A minibinder against ribosome maturation factor RimM

The target, RimM from Erysipelothrix: MELINIGIIQKPFGIRGEVKIMPKTDFVKERFAKGNHIMMELNGKSYPFVIESMRNHKGSVLVKFEGLDTLNDVEHFHQGELFISKEMMHELPEDEYYFSDLEDCHVFSNNIELGIVSEVMDTPAHPILRVKAEDRDILIPFVEKFIAGVDIDEKRIDVDWMEGL

The starting binder, 70 residues long: QRELSFEEEYRIFRAAIKSYYKYGIITKEEKEKFLRELEEARRKQDKEYLEKLEKIFFKIFYTKKPKPKQ

This is the structural model for those sequences.
Amino acid sequence: MELINIGIIQKPFGIRGEVKIMPKTDFVKERFAKGNHIMMELNGKSYPFVIESMRNHKGSVLVKFEGLDTLNDVEHFHQGELFISKEMMHELPEDEYYFSDLEDCHVFSNNIELGIVSEVMDTPAHPILRVKAEDRDILIPFVEKFIAGVDIDEKRIDVDWMEGL
Amino acid sequence: QRELSFEEEYRIFRAAIKSYYKYGIITKEEKEKFLRELEEARRKQDKEYLEKLEKIFFKIFYTKKPKPKQ
Repeated sequence: MELINIGIIQKPFGIRGEVKIMPKTDFVKERFAKGNHIMMELNGKSYPFVIESMRNHKGSVLVKFEGLDTLNDVEHFHQGELFISKEMMHELPEDEYYFSDLEDCHVFSNNIELGIVSEVMDTPAHPILRVKAEDRDILIPFVEKFIAGVDIDEKRIDVDWMEGL
Repeated sequence: QRELSFEEEYRIFRAAIKSYYKYGIITKEEKEKFLRELEEARRKQDKEYLEKLEKIFFKIFYTKKPKPKQ
């Protein structure tokens, strides 16, 4: 397995688990995309992370790792070198989808079809699926709590949704 | 730059196990097994046990295939 160096952790940023990265790649958005599985090498040991987010802040690259949510979680990572495998450089993370790919998907709850996605509404908090049912529209937040699975190839979305709440 | 403490390594691997399950790399049964073993290592403060678990989990990083492309 070939590993590619994508950056070096410089220091924590803030108190919510973000770290400042010195990039070692021109493809920052692709390499630090949400859901990428990365390896940190630190003091001759390797530690697995999953990227939760990446953003630019005043010319700095800031990265957040899944499940590491506080300063204490990341304060000791100084000079950690970050790697990804070449085989893991695929297009989108599993739970990140283009809105157009979600359109026309059939939505199911407990194997009962609720309807078909006619629109994905982009709101400040989260996307919302507009599901056209036989007699009305159902609005389902596109968040992990309610979305049990997405299969773009089969055009199927499974939800954990209790209508009327 | 110092070595990570037992507790620091514990937190990293706890997060990784949960994340690997969240992104479908490991099954629910594998997640639960890894978490039980990790918590036992923490309770005993058994550094060698933690390192054995780390090697097993790290092997998953090298041998698990990416999810099928959409």

The site centres on the target's strands. Binder helix 1 lies across target Y47, P48, F49 and V50, while helix 3 reaches target H37, I38 and M39. Salt bridges to target K45, E66 and D73 flank this packing. All structures and binding effects here are model predictions, and experiments might show otherwise.

1. Provided K59E/K67R/K69R is present, the binder's hold on the target is predicted to loosen greatly. None of these lysines, in helix 3 and the tail, has a steady partner on the target, and the variant cannot be placed reliably, so the contacts leave the loss unexplained. The starting design remains the current lead.

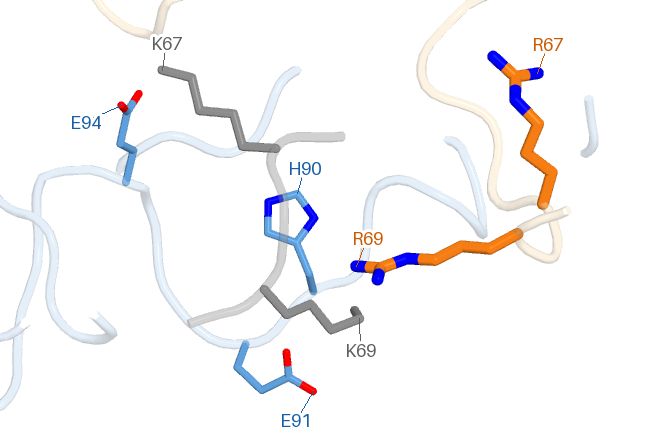
K67R and K69R overlaid on the earlier pose near target H90, E91 and E94, with old side chains gray, new ones orange and target residues blue. The close-ups each come from a single predicted structure, whose polar contacts are dashed; a bond that most other predictions lack is treated as absent in the text.

2. Should K64R be made, predicted recognition of the target improves greatly. The lysine, in the loop after helix 3, makes no lasting contact, whereas R64 forms a backbone hydrogen bond to target H37. The binder shifts, its F61 gains a backbone bond to the same histidine, and its K65 forms a salt bridge with target E91. The benefit may come from this reseating more than from the arginine side chain directly. This design becomes the current lead.

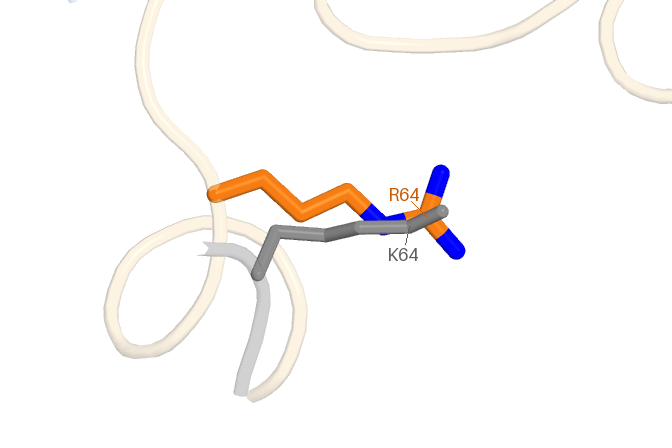
K64R, with no target residue near enough to be drawn.

3. The reading on Y62L is a probable gain in predicted affinity. The helix 3 tyrosine lies against target M1 and L3 and hydrogen-bonds to the M1 backbone, while leucine keeps only the packing on M1. A smaller aliphatic group perhaps fits this edge more easily than a polar ring. The swap is carried forward.

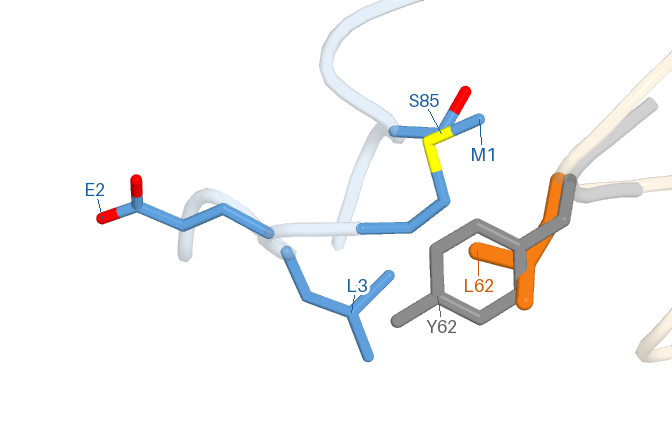
Y62L beside target M1, E2, L3 and S85.

4. Modelling suggests that, upon K69R, the binder retains about the same affinity. Either residue at this tail position keeps a positive charge and only grazes target K34. The swap is not kept.

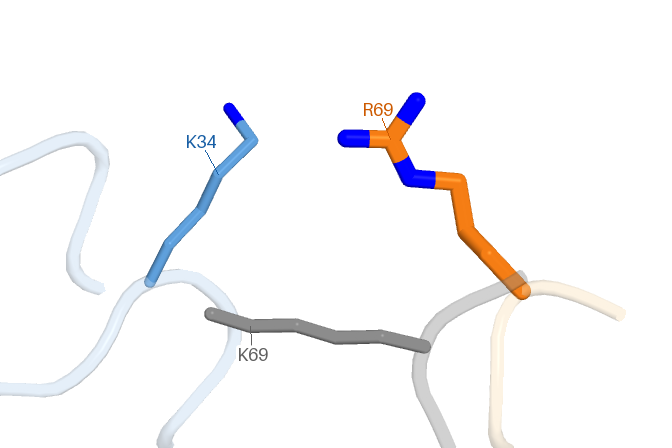
K69R beside target K34.

5. With R2S/F13M/F61I present, the binder's hold is expected to loosen sharply. Binder S2 keeps the backbone bond to target N43 but loses H76, and M13 gives up the phenylalanine's packing on target Y47 and P48. Binder F61 lies against target L3, H37, I38, M39, I84 and S85, whereas isoleucine, in a shifted pose, meets only P48. Lost aromatic packing is a plausible cause, though no single swap can be blamed. The current lead stands.

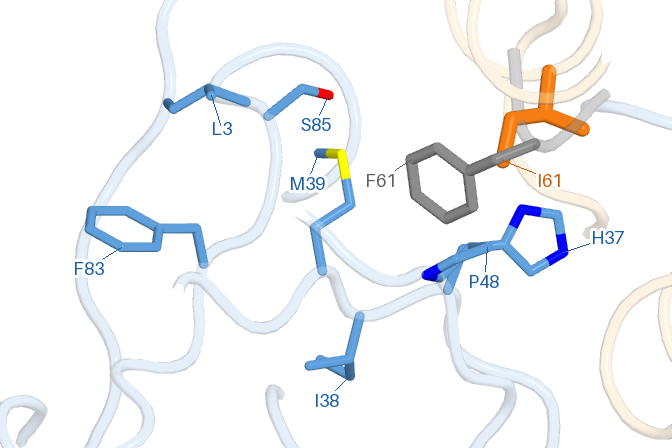
F61I among target L3, H37, I38, M39, P48, F83 and S85.

6. Should F61A be made, recognition is predicted to deteriorate severely. Alanine merely brushes target H37 and P48, and both the ring's broad packing and the backbone bond to H37 disappear. Binder F13 also comes away from target Y47 and P48, which suggests that F61 helps seat the whole binder. The phenylalanine stays.

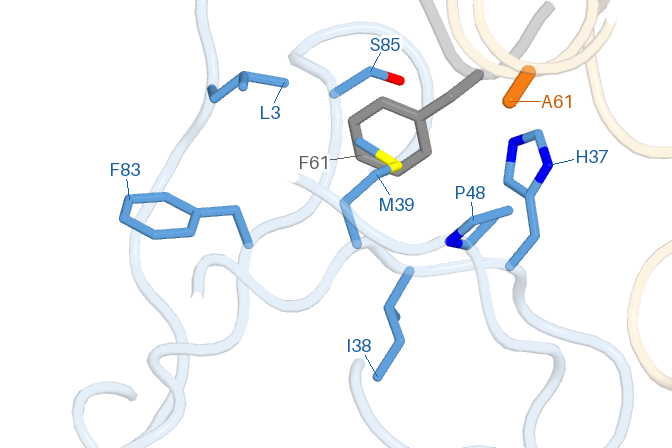
F61A among target L3, H37, I38, M39, P48, F83 and S85.

7. For I12H, the forecast is probably a large loss in affinity. The helix 1 isoleucine rests against the aromatic cluster of target Y47, F49 and F77. Histidine keeps F77 but otherwise meets target L68 and D73, bonding to the D73 backbone, while the binder's N-terminal loop loses contacts with target L42 and N43. A new hydrogen bond apparently cannot repay the lost nonpolar fit, and the swap is dropped.

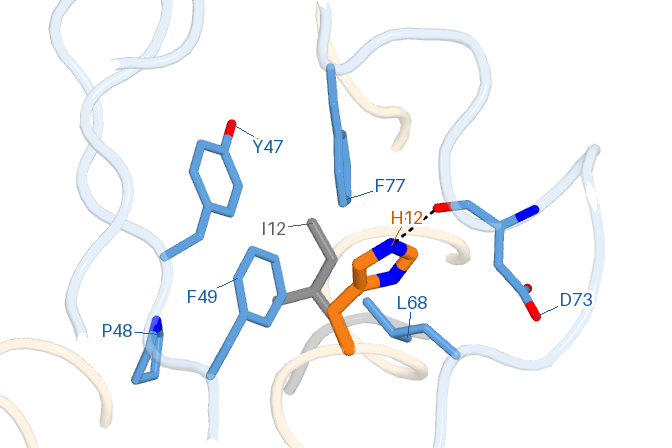
I12H among target Y47, P48, F49, L68, D73 and F77.

8. Modelling suggests that, upon R2E/S19A/K69R, the binder gains affinity. Binder E2 keeps the bonds to target N43 and H76 without the arginine's packing on H76, and nearby binder L4 gains target F77. Binder A19 touches target V50 and E66 as serine does, and R69 still skims target K34. Since K69R alone is neutral, the gain likely involves the other swaps, perhaps through alanine's preference for helices, but their shares cannot be separated. All three enter the current lead.

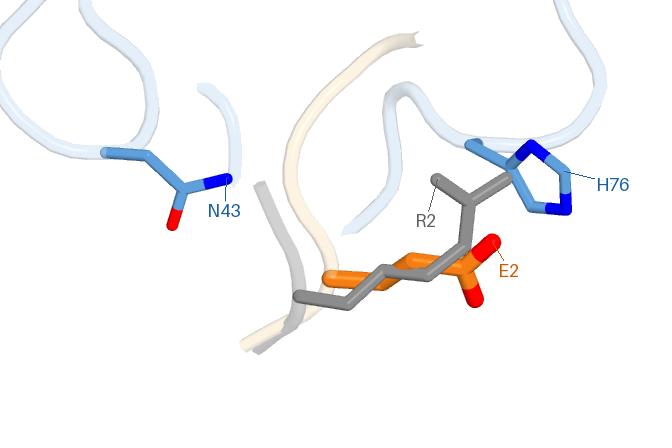
R2E beside target N43 and H76.

9. Provided Y20R is present, the modelled hold loosens greatly. The helix 1 tyrosine spans target H37, P48 and V50, while arginine retains only H37. The binder shifts, bringing its E8 near the like charge of target E75. A flexible, charged chain seems a poor substitute for a flat ring over proline and valine, so Y20 stays.

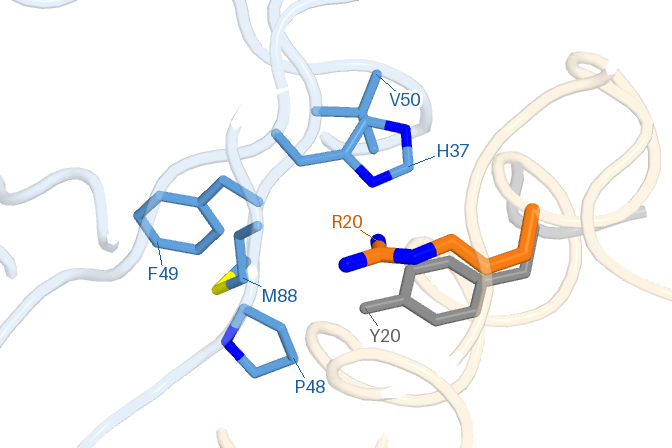
Y20R with the old binder overlaid on the new pose, near target H37, P48, F49, V50 and M88.

10. Should F57A/F61W/R69E be made, recognition is expected to deteriorate markedly. Binder A57 loses the phenylalanine's contact with target P48, and E69 loses a faint one with target K34. Binder W61 covers the same patch as F61, plus target P48, but lacks the backbone bond to H37. Either helix 3 swap, or the charge reversal in the tail, could contribute. None is kept.

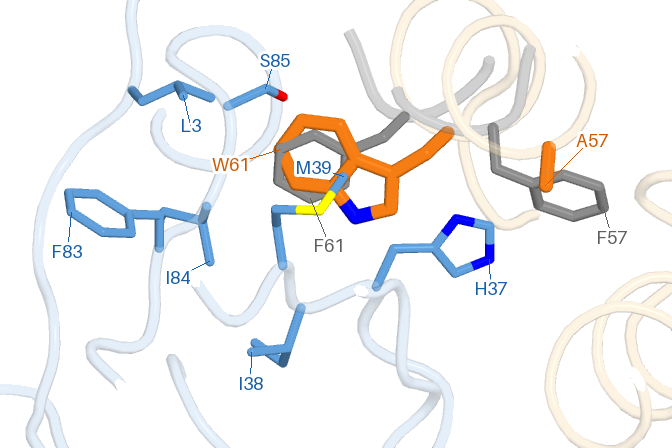
F61W and F57A with target L3, H37, I38, M39, F83, I84 and S85.

11. The reading on E2L/F13R/L62K is probably a steep fall in predicted affinity. Binder L2 keeps the backbone bond to target N43 but loses the hydrogen bond to H76. Binder R13 stays on target Y47, trading P48 packing for a bond to the S46 backbone, and K62 meets target M1 in place of leucine's glancing contacts. Putting charges at nonpolar positions may be costly, but the swaps are not tested apart. The current lead is unchanged.

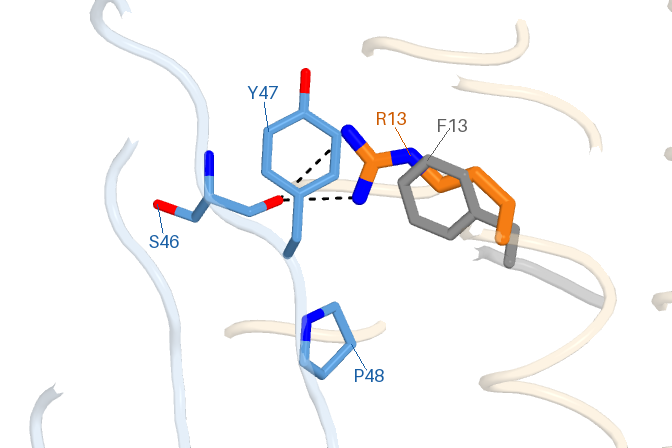
F13R beside target S46, Y47 and P48.

12. Modelling suggests that, upon L62H, the binder loses much of its affinity. In the current lead, leucine only brushes target E2, L3, S85 and E87, and histidine finds no steady partner. Yet the pose shifts, parting binder F58 from target M39 and binder P66 from target M88, and breaking the bond between binder F61 and target H37. A lightly engaged position can apparently unsettle its neighbours. Leucine is retained.

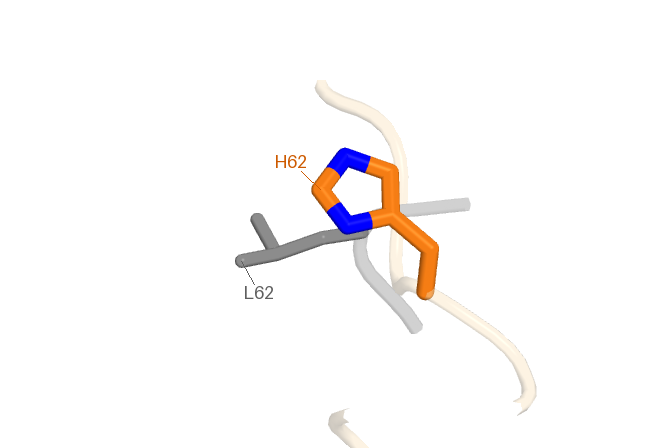
L62H with the old binder overlaid on the new pose and no target residue near enough to be drawn.

13. With F57M present, the binder's hold is predicted to stay about level. Methionine rests on target P48 just as phenylalanine does, so a sizeable nonpolar group seems sufficient at this helix 3 position. The current lead keeps F57.

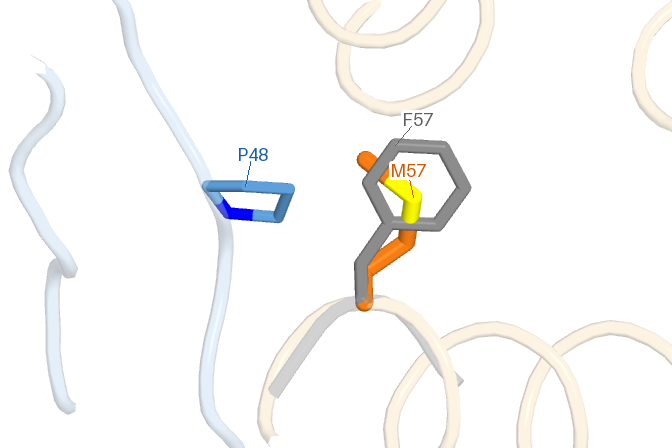
F57M beside target P48.

14. Should E2Y/I25T/L62K be made, computed recognition deteriorates greatly. In the current lead, binder E2 bonds to target N43 and H76, loop residue I25 leans on target H37, and L62 sits at the rim. The variant has no dependable pose, so its contacts cannot show which swap matters. It is set aside.

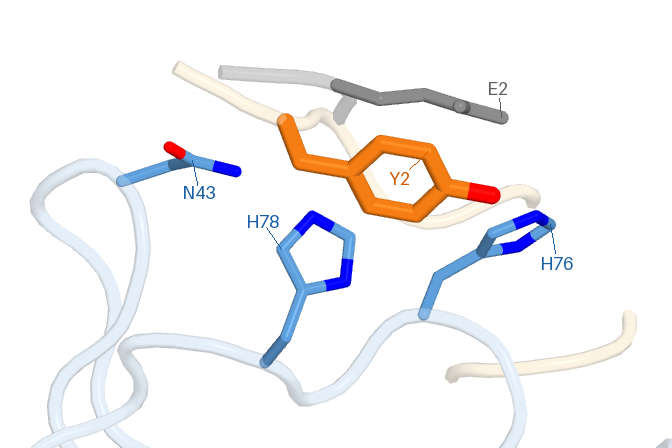
E2Y overlaid on the earlier pose, near target N43, H76 and H78.

15. For E54Q, the forecast is probably no real difference in affinity. The helix 3 glutamate touches target K45 and S46 and bonds to the S46 backbone, while glutamine keeps only K45. Neither the charge nor that bond appears essential. The swap is not adopted.

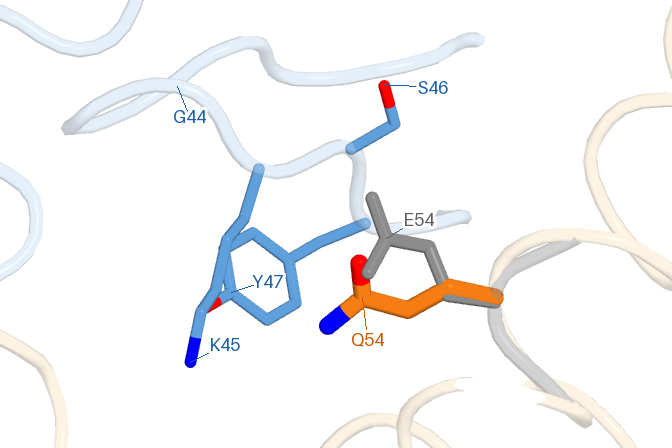
E54Q beside target G44, K45, S46 and Y47.

16. Modelling suggests that, upon L62A, the binder roughly retains its affinity. Alanine touches target M1 in place of leucine's light contacts along the rim. Given the poorer results with tyrosine and histidine, this position seems to need little bulk and to disfavour polar rings. The current lead keeps L62.

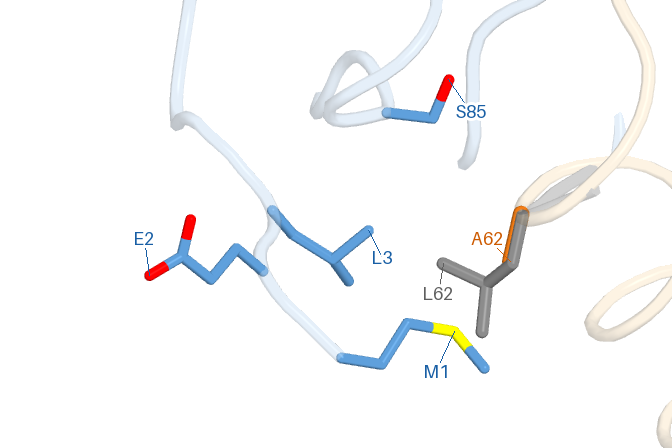
L62A beside target M1, E2, L3 and S85.

The best overall is design 8, which carries R2E/S19A/Y62L/K64R/K69R. Its interface is modelled with confidence, and its predicted binding is far better than that of the start.

Its sequence: QEELSFEEEYRIFRAAIKAYYKYGIITKEEKEKFLRELEEARRKQDKEYLEKLEKIFFKIFLTRKPKPRQ

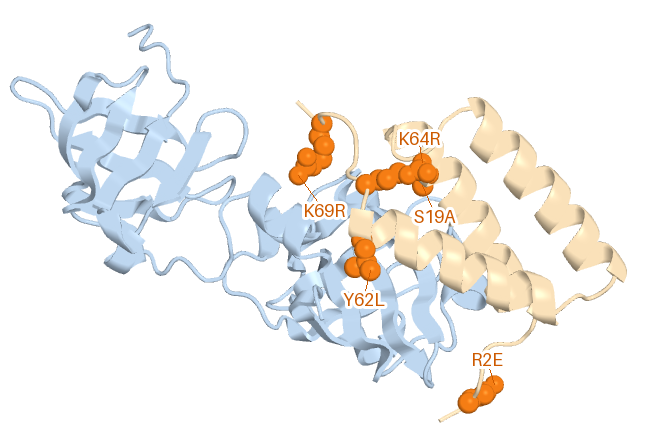
The whole final complex, with the target pale blue, the binder pale orange and side chains that differ from the start as orange spheres.

The predictions favour a binder that covers RimM's strands with well-fitted hydrophobic side chains. Single swaps support phenylalanine at binder position 61 against the patch around target H37 and M39, isoleucine at 12 against target Y47, F49 and F77, and tyrosine at 20 over target P48 and V50. Arginine is strongly favoured over lysine at 64, where it accompanies backbone bonding to target H37. Binder E2, F13 and A19 have support only from combined swaps.

There is more latitude at binder position 57, which accepts phenylalanine or methionine, at 54, which accepts glutamate or glutamine, and at 62, which accepts leucine or alanine. The predictions argue against stripping the ring from 61, placing histidine at 12 or arginine at 20, and putting a polar ring at 62.